Engineer: What is the target?

Analyst: An SMP-30/Gluconolactonase/LRE-like region domain-containing protein from an unclassified Mycobacterium, possibly just one domain of it. The site combines a largely hydrophobic N-terminal helix with strands and loops bearing both nonpolar and charged side chains.

Engineer: Here is the target sequence: MLIAALTIATATFGAACSTSTPDAASTSSPSGRTPAPAPRQTVLPFTGLESPHSLAVDSAGNVYVANLHHSKGETGLPSVTTRVIELPAGSTTQTVLPQFVNADLMADSAGGVWVIDAGHEQLVKLAAGSSPQTALPLPDLGLRSEVLAVDSAGGTYGTDGGGVYPDGGCCRRVNVVKAEAGSHTPKVLPFTHILGLGGMAVDAAGNVYAGEFRQVLKLAAGTDTQTVLPLDLGGVGGMAVDSAGGVYVVDAERKQVLKLPAGADKPIVLPFSGLNQPVTVAVDAAGGVYVTDIGNHNVVKLEPGGQE

And the starting design, a 66-residue, three-helix minibinder: MNRFKLVRIIVYMMKDVAKSKEELKDYYDHFIKILDDLIKNSEDDDQKEIAKDMKDLLKIFYKKFL

A model of the two together, with the target as the first chain:
């Protein structure tokens, strides 16, 4: 169902944009730029990406992507599957992780990578070399619930089923919840007035960040007061937090990635170029920033030192 | 995949390719119809509830952002 809706969207817009797709020559025009601190953006050497919708980077620098592939099902009907693809640090050769189908990816604050394996109802922490290290049961957050972040202990964060409201734009409300690792019993976090979340992140101090439409909300660890981060967003996308407490957010409306350094009152627009449908962002231990781009069918990296 | 994220991807794809408000509404109506067909015809009550949630999200996005 959800996969079918995205399949129709990608097929519809792919056909509609075939003549208006940015020509590779125009987007790849040689800058001729000298090496003074120009943005160091690279396209990662993944192959066969169609709709990269999820991304994580581990402490070793291995990059994982959840990518939608279009296929024919056994009945001959159109089908879409998610494959988890690993690009090992420093490699140009990717590996498919065939055990994960219809999965999502999340990084924790300690450089761990977690697979939300809905097909097997498991939360799996990856070990180096793509072998599963730990498999935990997915928490039961209720119907229409979703896992949006994982902490380093395997605690899960997301939304419950909430309420549905009448046609005409009445208020939708959901609870933001946490379940401890291996627990099926979530606790409600003291967020208020939440209509729905497009993403969450949790830092090493236990601060919880939640993306709602045009804003990012913060719940500081051990408090019951939510605050609005000073981010001027057209439309919030995926999020990440670095080890220094810097918050990274995709602005899906403006096709940008913003960074809010810890304690800052202004964001930085990161110097990515040519983003077409950015979805989510990850950060490595060295300060490299990675973005999935469904519109360009790729993953791009901005090297450290080009982000300030 | 997160339903809010999926609806957001659909919305910004529609916004990127539509050349007029009329064409944007045609895309919106098309996705509403897909979700209504799932709500009506699915044999799985969970799929129906998920489709209802996605429809409500899509309406919010259309009213507030498109």
């Amino acid at each position: 169902m959800l996969i079918a809706a995205l399949t129709i969207a990608t097929a519809t817009f792919g056909a509609a944009c075939s003549t208006s797709t940015p020509d590779a020559a125009s987007t790849s025009s040689p800058s001729g730029r000298t090496p003074a601190p120009a943005p160091r953006q690279t396209v990662l050497p993944f192959t066969g990406l169609e709709s990269p919708h999820s991304l994580a980077v581990d402490s070793a620098g291995n990059v994982y992507v959840a990518n939608l592939h279009h296929s024919k099902g056994e009945t001959g009907l159109p089908s879409v599957t998610t494959r988890v693809i690993e690009l090992p640090a420093g490699s140009t050769t990717q590996t498919v992780l065939p055990q994960f189908v219809n999965a999502d990816l999340m990084a924790d604050s300690a450089g761990g990578v977690w697979v939300i394996d809905a097909g097997h109802e498991q939360l799996v922490k990856l070990a180096a070399g793509s072998s599963p290290q730990t498999a935990l049961p997915l928490p039961d957050l209720g119907l229409r619930s979703e896992v949006l972040a994982v902490d380093s202990a395997g605690g899960t964060y997301g939304t419950d089923g909430g309420g549905v409201y009448p046609d005409g734009g009445c208020c939708r409300r959901v609870n933001v919840v946490k379940a401890e690792a291996g627990s099926h019993t979530p606790k409600v976090l003291p967020f208020t007035h939440i209509l729905g979340l497009g993403g969450m992140a949790v830092d090493a101090a236990g601060n919880v960040y939640a993306g709602e439409f045009r804003q990012v909300l913060k719940l500081a660890a051990g408090t019951d007061t939510q605050t609005v981060l000073p981010l001027d967003l057209g439309g919030v996308g995926g999020m990440a937090v670095d080890s220094a407490g810097g918050v990274y957010v995709v602005d899906a409306e403006r096709k940008q990635v913003l960074k809010l350094p810890a304690g800052a009152d202004k964001p930085i627009v990161l110097p990515f170029s040519g983003l077409n449908q950015p979805v989510t962002v990850a950060v490595d231990a060295a300060g490299g920033v990675y973005v999935t781009d469904i519109g360009n069918h790729n993953v791009v990296k901005l090297e450290p030192g080009g982000q300030e | 995949m997160n339903r809010f994220k999926l609806v957001r991807i659909i919305v910004y794809m529609m916004k990127d390719v539509a050349k007029s408000k009329e064409e944007l509404k045609d895309y919106y109506d098309h996705f509403i119809k897909i979700l209504d067909d799932l709500i009506k015809n699915s044999e799985d009550d969970d799929q129906k509830e998920i489709a209802k949630d996605m429809k409500d999200l899509l309406k919010i996005f259309y009213k507030k952002f498109l």

Analyst: Every structure and binding effect here is a computed estimate, not a measurement.

Engineer: Would I9Y with K59S make the binder a stronger or a weaker candidate?

Analyst: Much weaker, the predictions suggest. Binder I9, in helix 1, rests against target V279 and I294, while K59 in helix 3 has no lasting contact. The variant cannot be placed reliably. Tyrosine may be too bulky there, though the substitutions aren't separated. The start remains the running best.

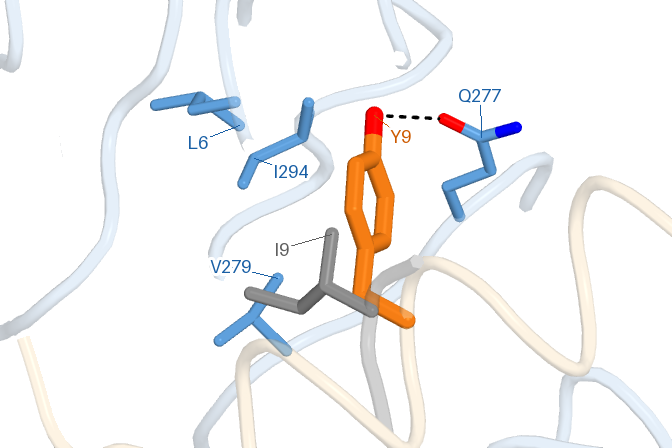
Binder I9Y near target Q277, V279 and I294, with the old side chain gray, the new one orange and target residues blue. Only one of the repeated predictions is pictured each time, with dashes for its possible hydrogen bonds; the text follows the consensus of the predictions, so the two can differ.

Engineer: Tighter or looser binding after I60M?

Analyst: Looser, as modelled, so it is dropped. Binder I60 touches target F213, and with methionine the binding mode becomes uncertain. Both side chains are hydrophobic, so isoleucine's compact, branched shape may be what suits that ring.

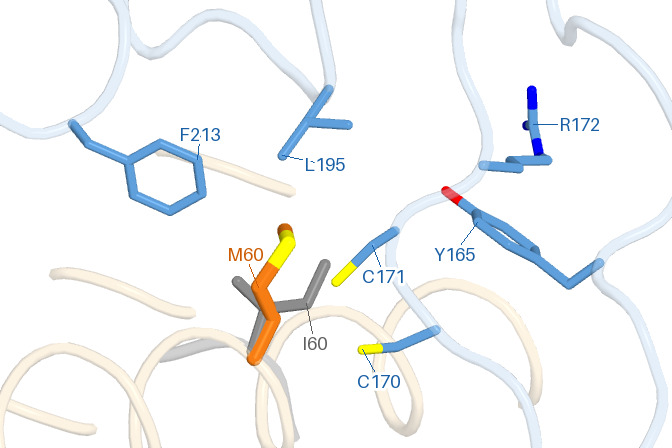
Binder I60M near target R172, L195 and F213.

Engineer: Would Y12E with F31W hurt the grip?

Analyst: Yes, it is predicted to weaken it greatly. Binder Y12 lies against target A252 and E253, and F31, in helix 2, against target A9 and F13. No dependable arrangement emerges afterward. Glutamate could repel E253, or tryptophan could crowd the target helix. Neither is kept.

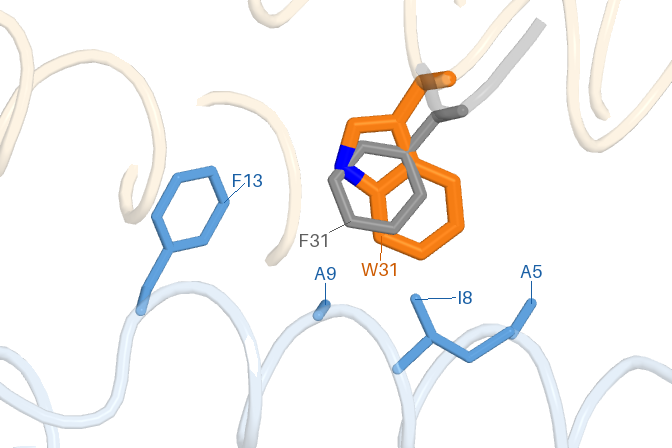
Binder F31W near target A5, I8, A9 and F13.

Engineer: Would R3E with I34Q tighten or loosen the grip?

Analyst: Loosen it sharply, by prediction, so the start stands. Binder R3 forms a salt bridge with target E146 and a hydrogen bond to the backbone of target R144. Binder I34 touches target I8. The variant's placement is unresolved, but reversing the charge beside E146 and making a hydrophobic contact polar are both plausible costs.

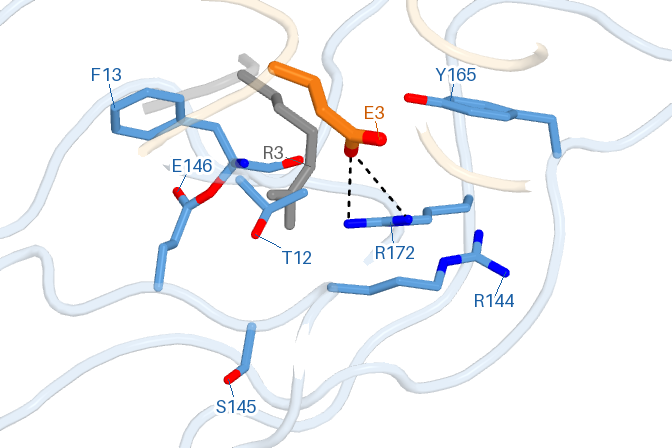
Binder R3E near target R144, S145 and E146.

Engineer: Is a design with I60Y and F65T a stronger or a weaker candidate?

Analyst: Weaker, it seems from the modelling, and it is set aside. Binder Y60 still meets target F213, but T65 gives up phenylalanine's contacts with target F213 and R214. The binder shifts, and its R8 trades a backbone hydrogen bond at target V236 for one at P278. Losing the ring at 65 may remove an anchor, though Y60 could contribute.

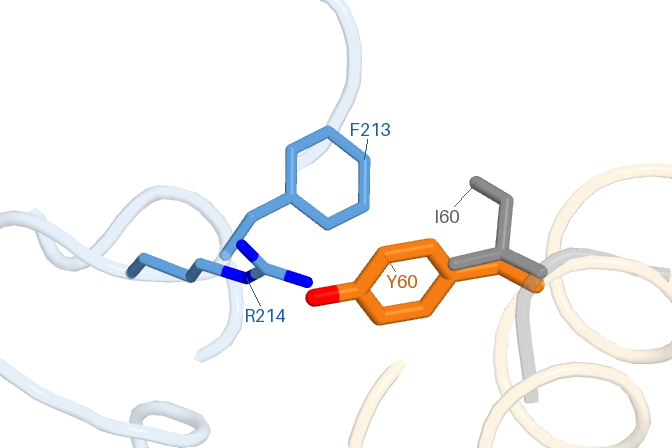
Binder I60Y near target F213 and R214, with the old binder overlaid on the new pose.

Engineer: Tighter or looser after N2H and L6M?

Analyst: Far looser is the expectation, so neither stays. Binder N2 hydrogen-bonds to target E146 and touches L148, while binder L6 nestles against the target's L2 and L6. The variant has no trustworthy pose to inspect. Histidine may not reproduce asparagine's geometry, or flexible methionine may fit the leucines less well.

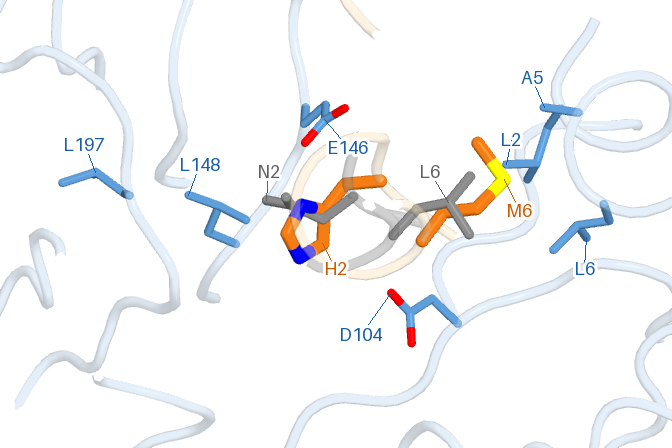
Binder N2H and L6M near target L2, L6, E146 and L148.

Engineer: Would Y27M hurt the grip?

Analyst: No, it is predicted to improve it. In helix 2, binder Y27 touches target T12 and F13, whereas M27 touches only F13. Elsewhere, binder Y12 gains a hydrogen bond to target E253, and some hydrophobic contacts disappear. A slimmer side chain may settle more easily beside the target helix, but the contacts don't clearly explain the gain. This becomes the running best.

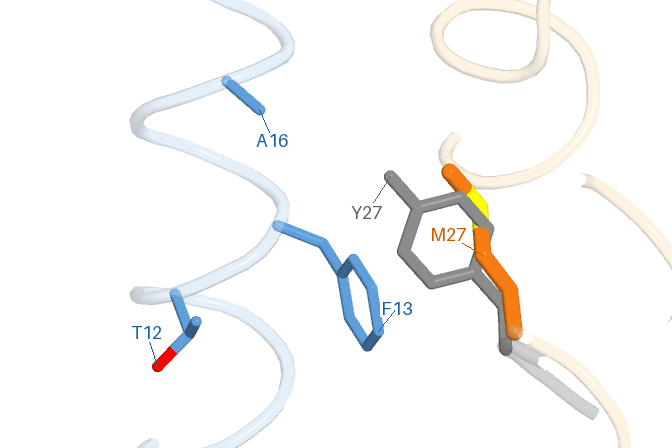
Binder Y27M near target T12, F13 and A16.

Engineer: Would I9L with D53H tighten or loosen it?

Analyst: Loosen it considerably, in the prediction. Binder L9 keeps target I294 but loses V279 and a backbone hydrogen bond to Q277. In helix 3, binder D53 has a salt bridge with target R172, which histidine exchanges for a hydrogen bond to the backbone of L195. Binder K5 also loses target H53 and D104. Either altered branching or lost charge could be responsible, and the running best is unchanged.

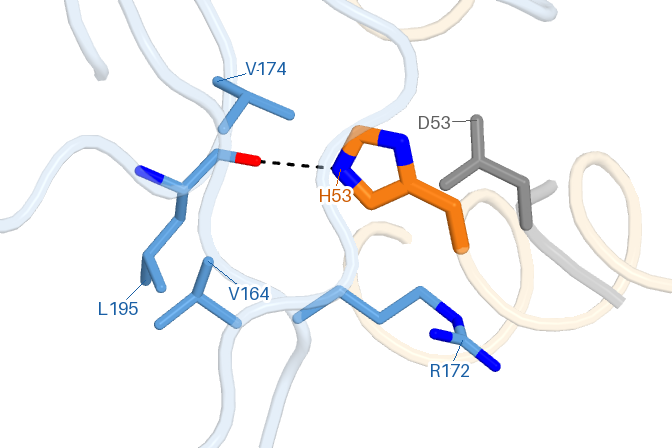
Binder D53H near target R172, V174 and L195.

Engineer: Would Y12F with M13T give a stronger or a weaker candidate?

Analyst: Stronger, it seems from the computed result, and both carry forward. Binder F12 still lies against target A252 and E253, so the lost tyrosine hydrogen bond appears dispensable. Binder T13 keeps methionine's contact with target T10, adds F13 and hydrogen-bonds to Q277. Threonine offers both a methyl and a hydroxyl, which may suit this mixed surface, though neither substitution can take sole credit.

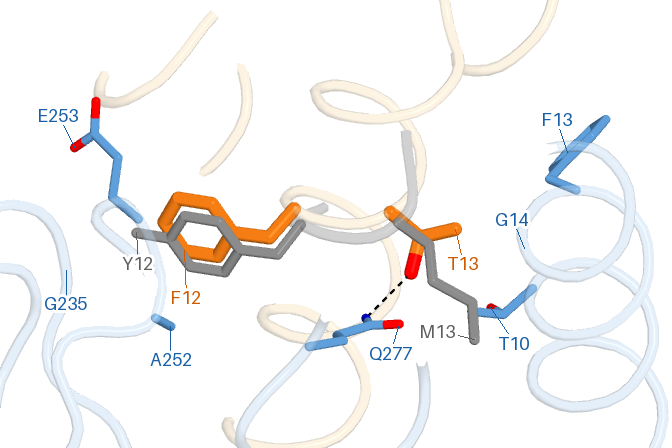
Binder Y12F and M13T near target T10, F13, A252, E253 and Q277.

Engineer: Tighter or looser after L35F and F65Y?

Analyst: Looser, by prediction, so both are left behind. Binder L35 touches target L6, but F35 only grazes A5. Binder Y65 retains target F213, R214 and G235 and adds a hydrogen bond to the F213 backbone. The lost leucine contact might matter, but this pair can't show which substitution costs more.

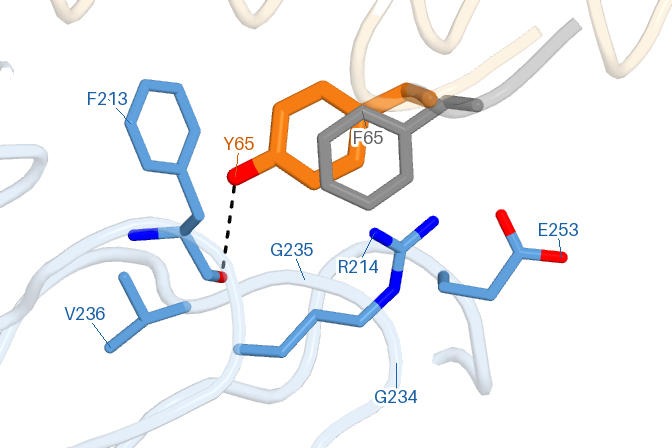
Binder F65Y near target F213, R214 and G235.

Engineer: Would F4Q with K5T hurt the grip?

Analyst: Yes, a large loss is expected, and the running best holds. Binder F4 covers target G196, L197, G198 and F213. Q4 hydrogen-bonds to the L197 and G198 backbones but covers less. Binder T5 loses lysine's backbone hydrogen bond at target H53, merely brushing G198 and V279. Perhaps the new bonds cannot replace a ring, or threonine is too short.

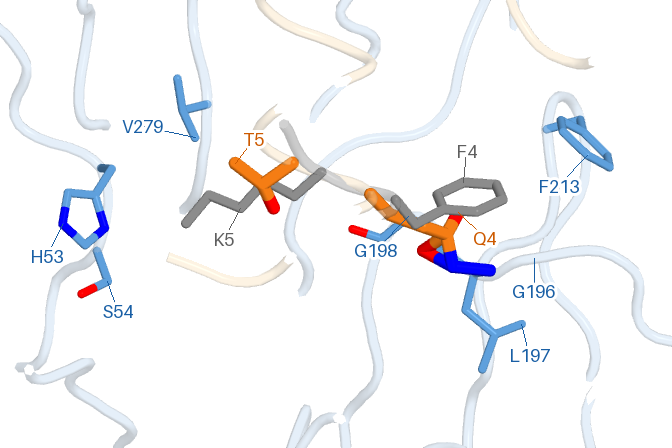
Binder F4Q and K5T near target H53, G196, L197, G198 and F213.

Engineer: Would K5Q with K52D tighten or loosen it?

Analyst: Tighten it, as modelled, giving a new running best. Binder Q5 preserves the hydrogen bond to the target H53 backbone and adds contact with V279, suggesting that reach and a donor suffice without positive charge. Binder F4 moves from target G198 and F213 toward E146 and T159, and binder M1 gains a backbone hydrogen bond to target D104. Binder position 52 has no persistent contact either way, though an indirect effect is possible.

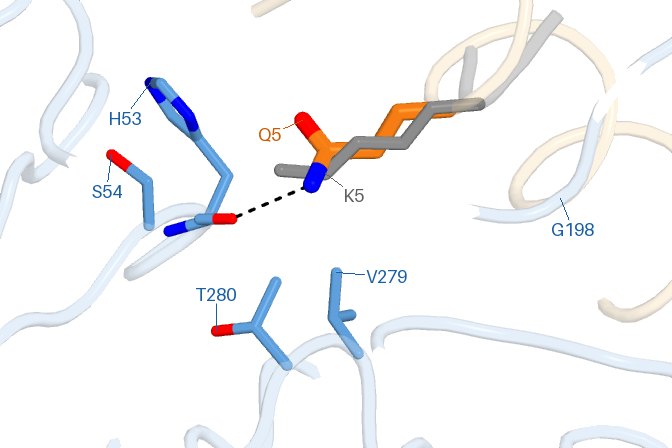
Binder K5Q near target H53, G198 and V279.

Engineer: Is F4Y with I9L a stronger or a weaker candidate?

Analyst: Weaker, the modelling suggests, so it isn't adopted. Binder Y4 hydrogen-bonds to the target F213 backbone but leaves E146 and T159. Binder L9 touches target T10 instead of V279 and loses its backbone bond to Q277, while binder Q5 loses its bond to target H53. Both designs with I9L lose V279 and Q277, which hints that isoleucine's shape matters, although neither isolates it.

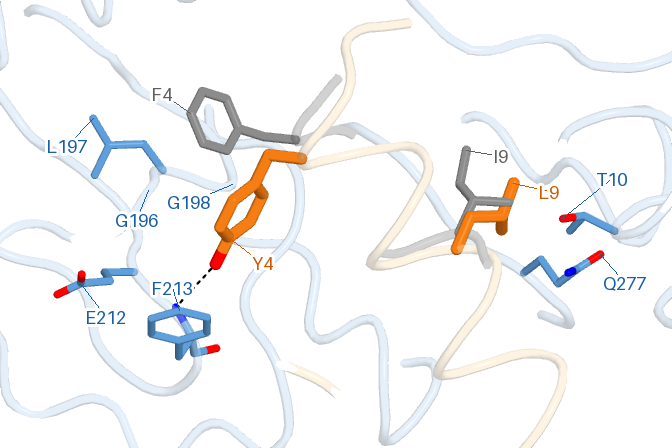
Binder F4Y and I9L near target T10, G196, L197, F213 and Q277.

Engineer: Tighter or looser after F65Y alone?

Analyst: Much looser, by prediction, and it is discarded. Binder Y65 again keeps phenylalanine's contacts and hydrogen-bonds to the target F213 backbone. Farther away, binder F4 slips from target E146 and T159 back to G198 and F213, and binder Q5 loses its bond to target H53. Accommodating the hydroxyl may unsettle helix 1, so it could also have contributed to the earlier loss alongside L35F.

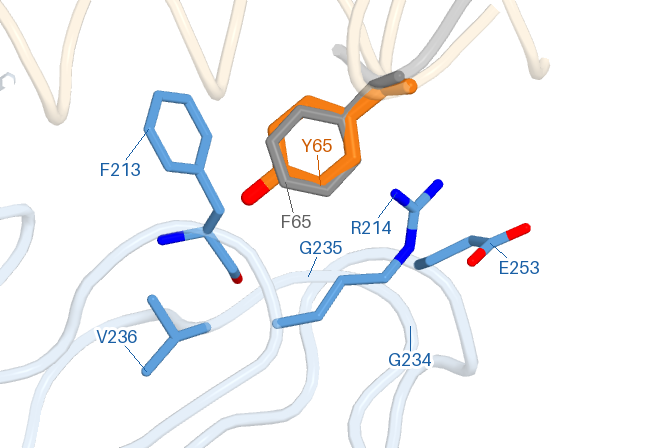
Binder F65Y near target F213, R214, G235 and E253.

Engineer: Which design comes out best overall?

Analyst: The one carrying K5Q, Y12F, M13T, Y27M and K52D. It is predicted to bind far better than the start, with a confidently modelled interface. Its sequence is: MNRFQLVRIIVFTMKDVAKSKEELKDMYDHFIKILDDLIKNSEDDDQKEIADDMKDLLKIFYKKFL

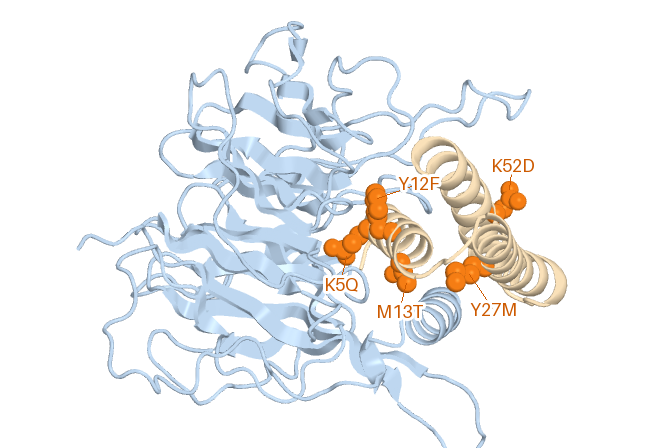
The whole final complex, with the target pale blue, the binder pale orange and side chains that differ from the start as orange spheres.

Engineer: What does this target want from a binder?

Analyst: The predictions favor hydrophobic cover for the target's N-terminal helix, from binder L6, M27, F31, I34 and L35. Along helix 1, they favor phenylalanine at 4 and 12, isoleucine at 9 against target V279, and neutral hydrogen-bonding side chains, Q5 and T13, at target H53 and Q277. Helix 3 meets target F213 with I60, F61 and F65. Opposite charges complete the fit, notably binder R3 with target E146 and binder D53 with target R144 and R172.

The clearest things to avoid are methionine at binder position 60 and tyrosine at 65, each unfavorable on its own. Paired substitutions also caution against changing I9, removing those salt bridges or replacing interface rings with polar side chains. An added hydrogen bond does not by itself predict tighter binding, especially when contacts elsewhere are lost.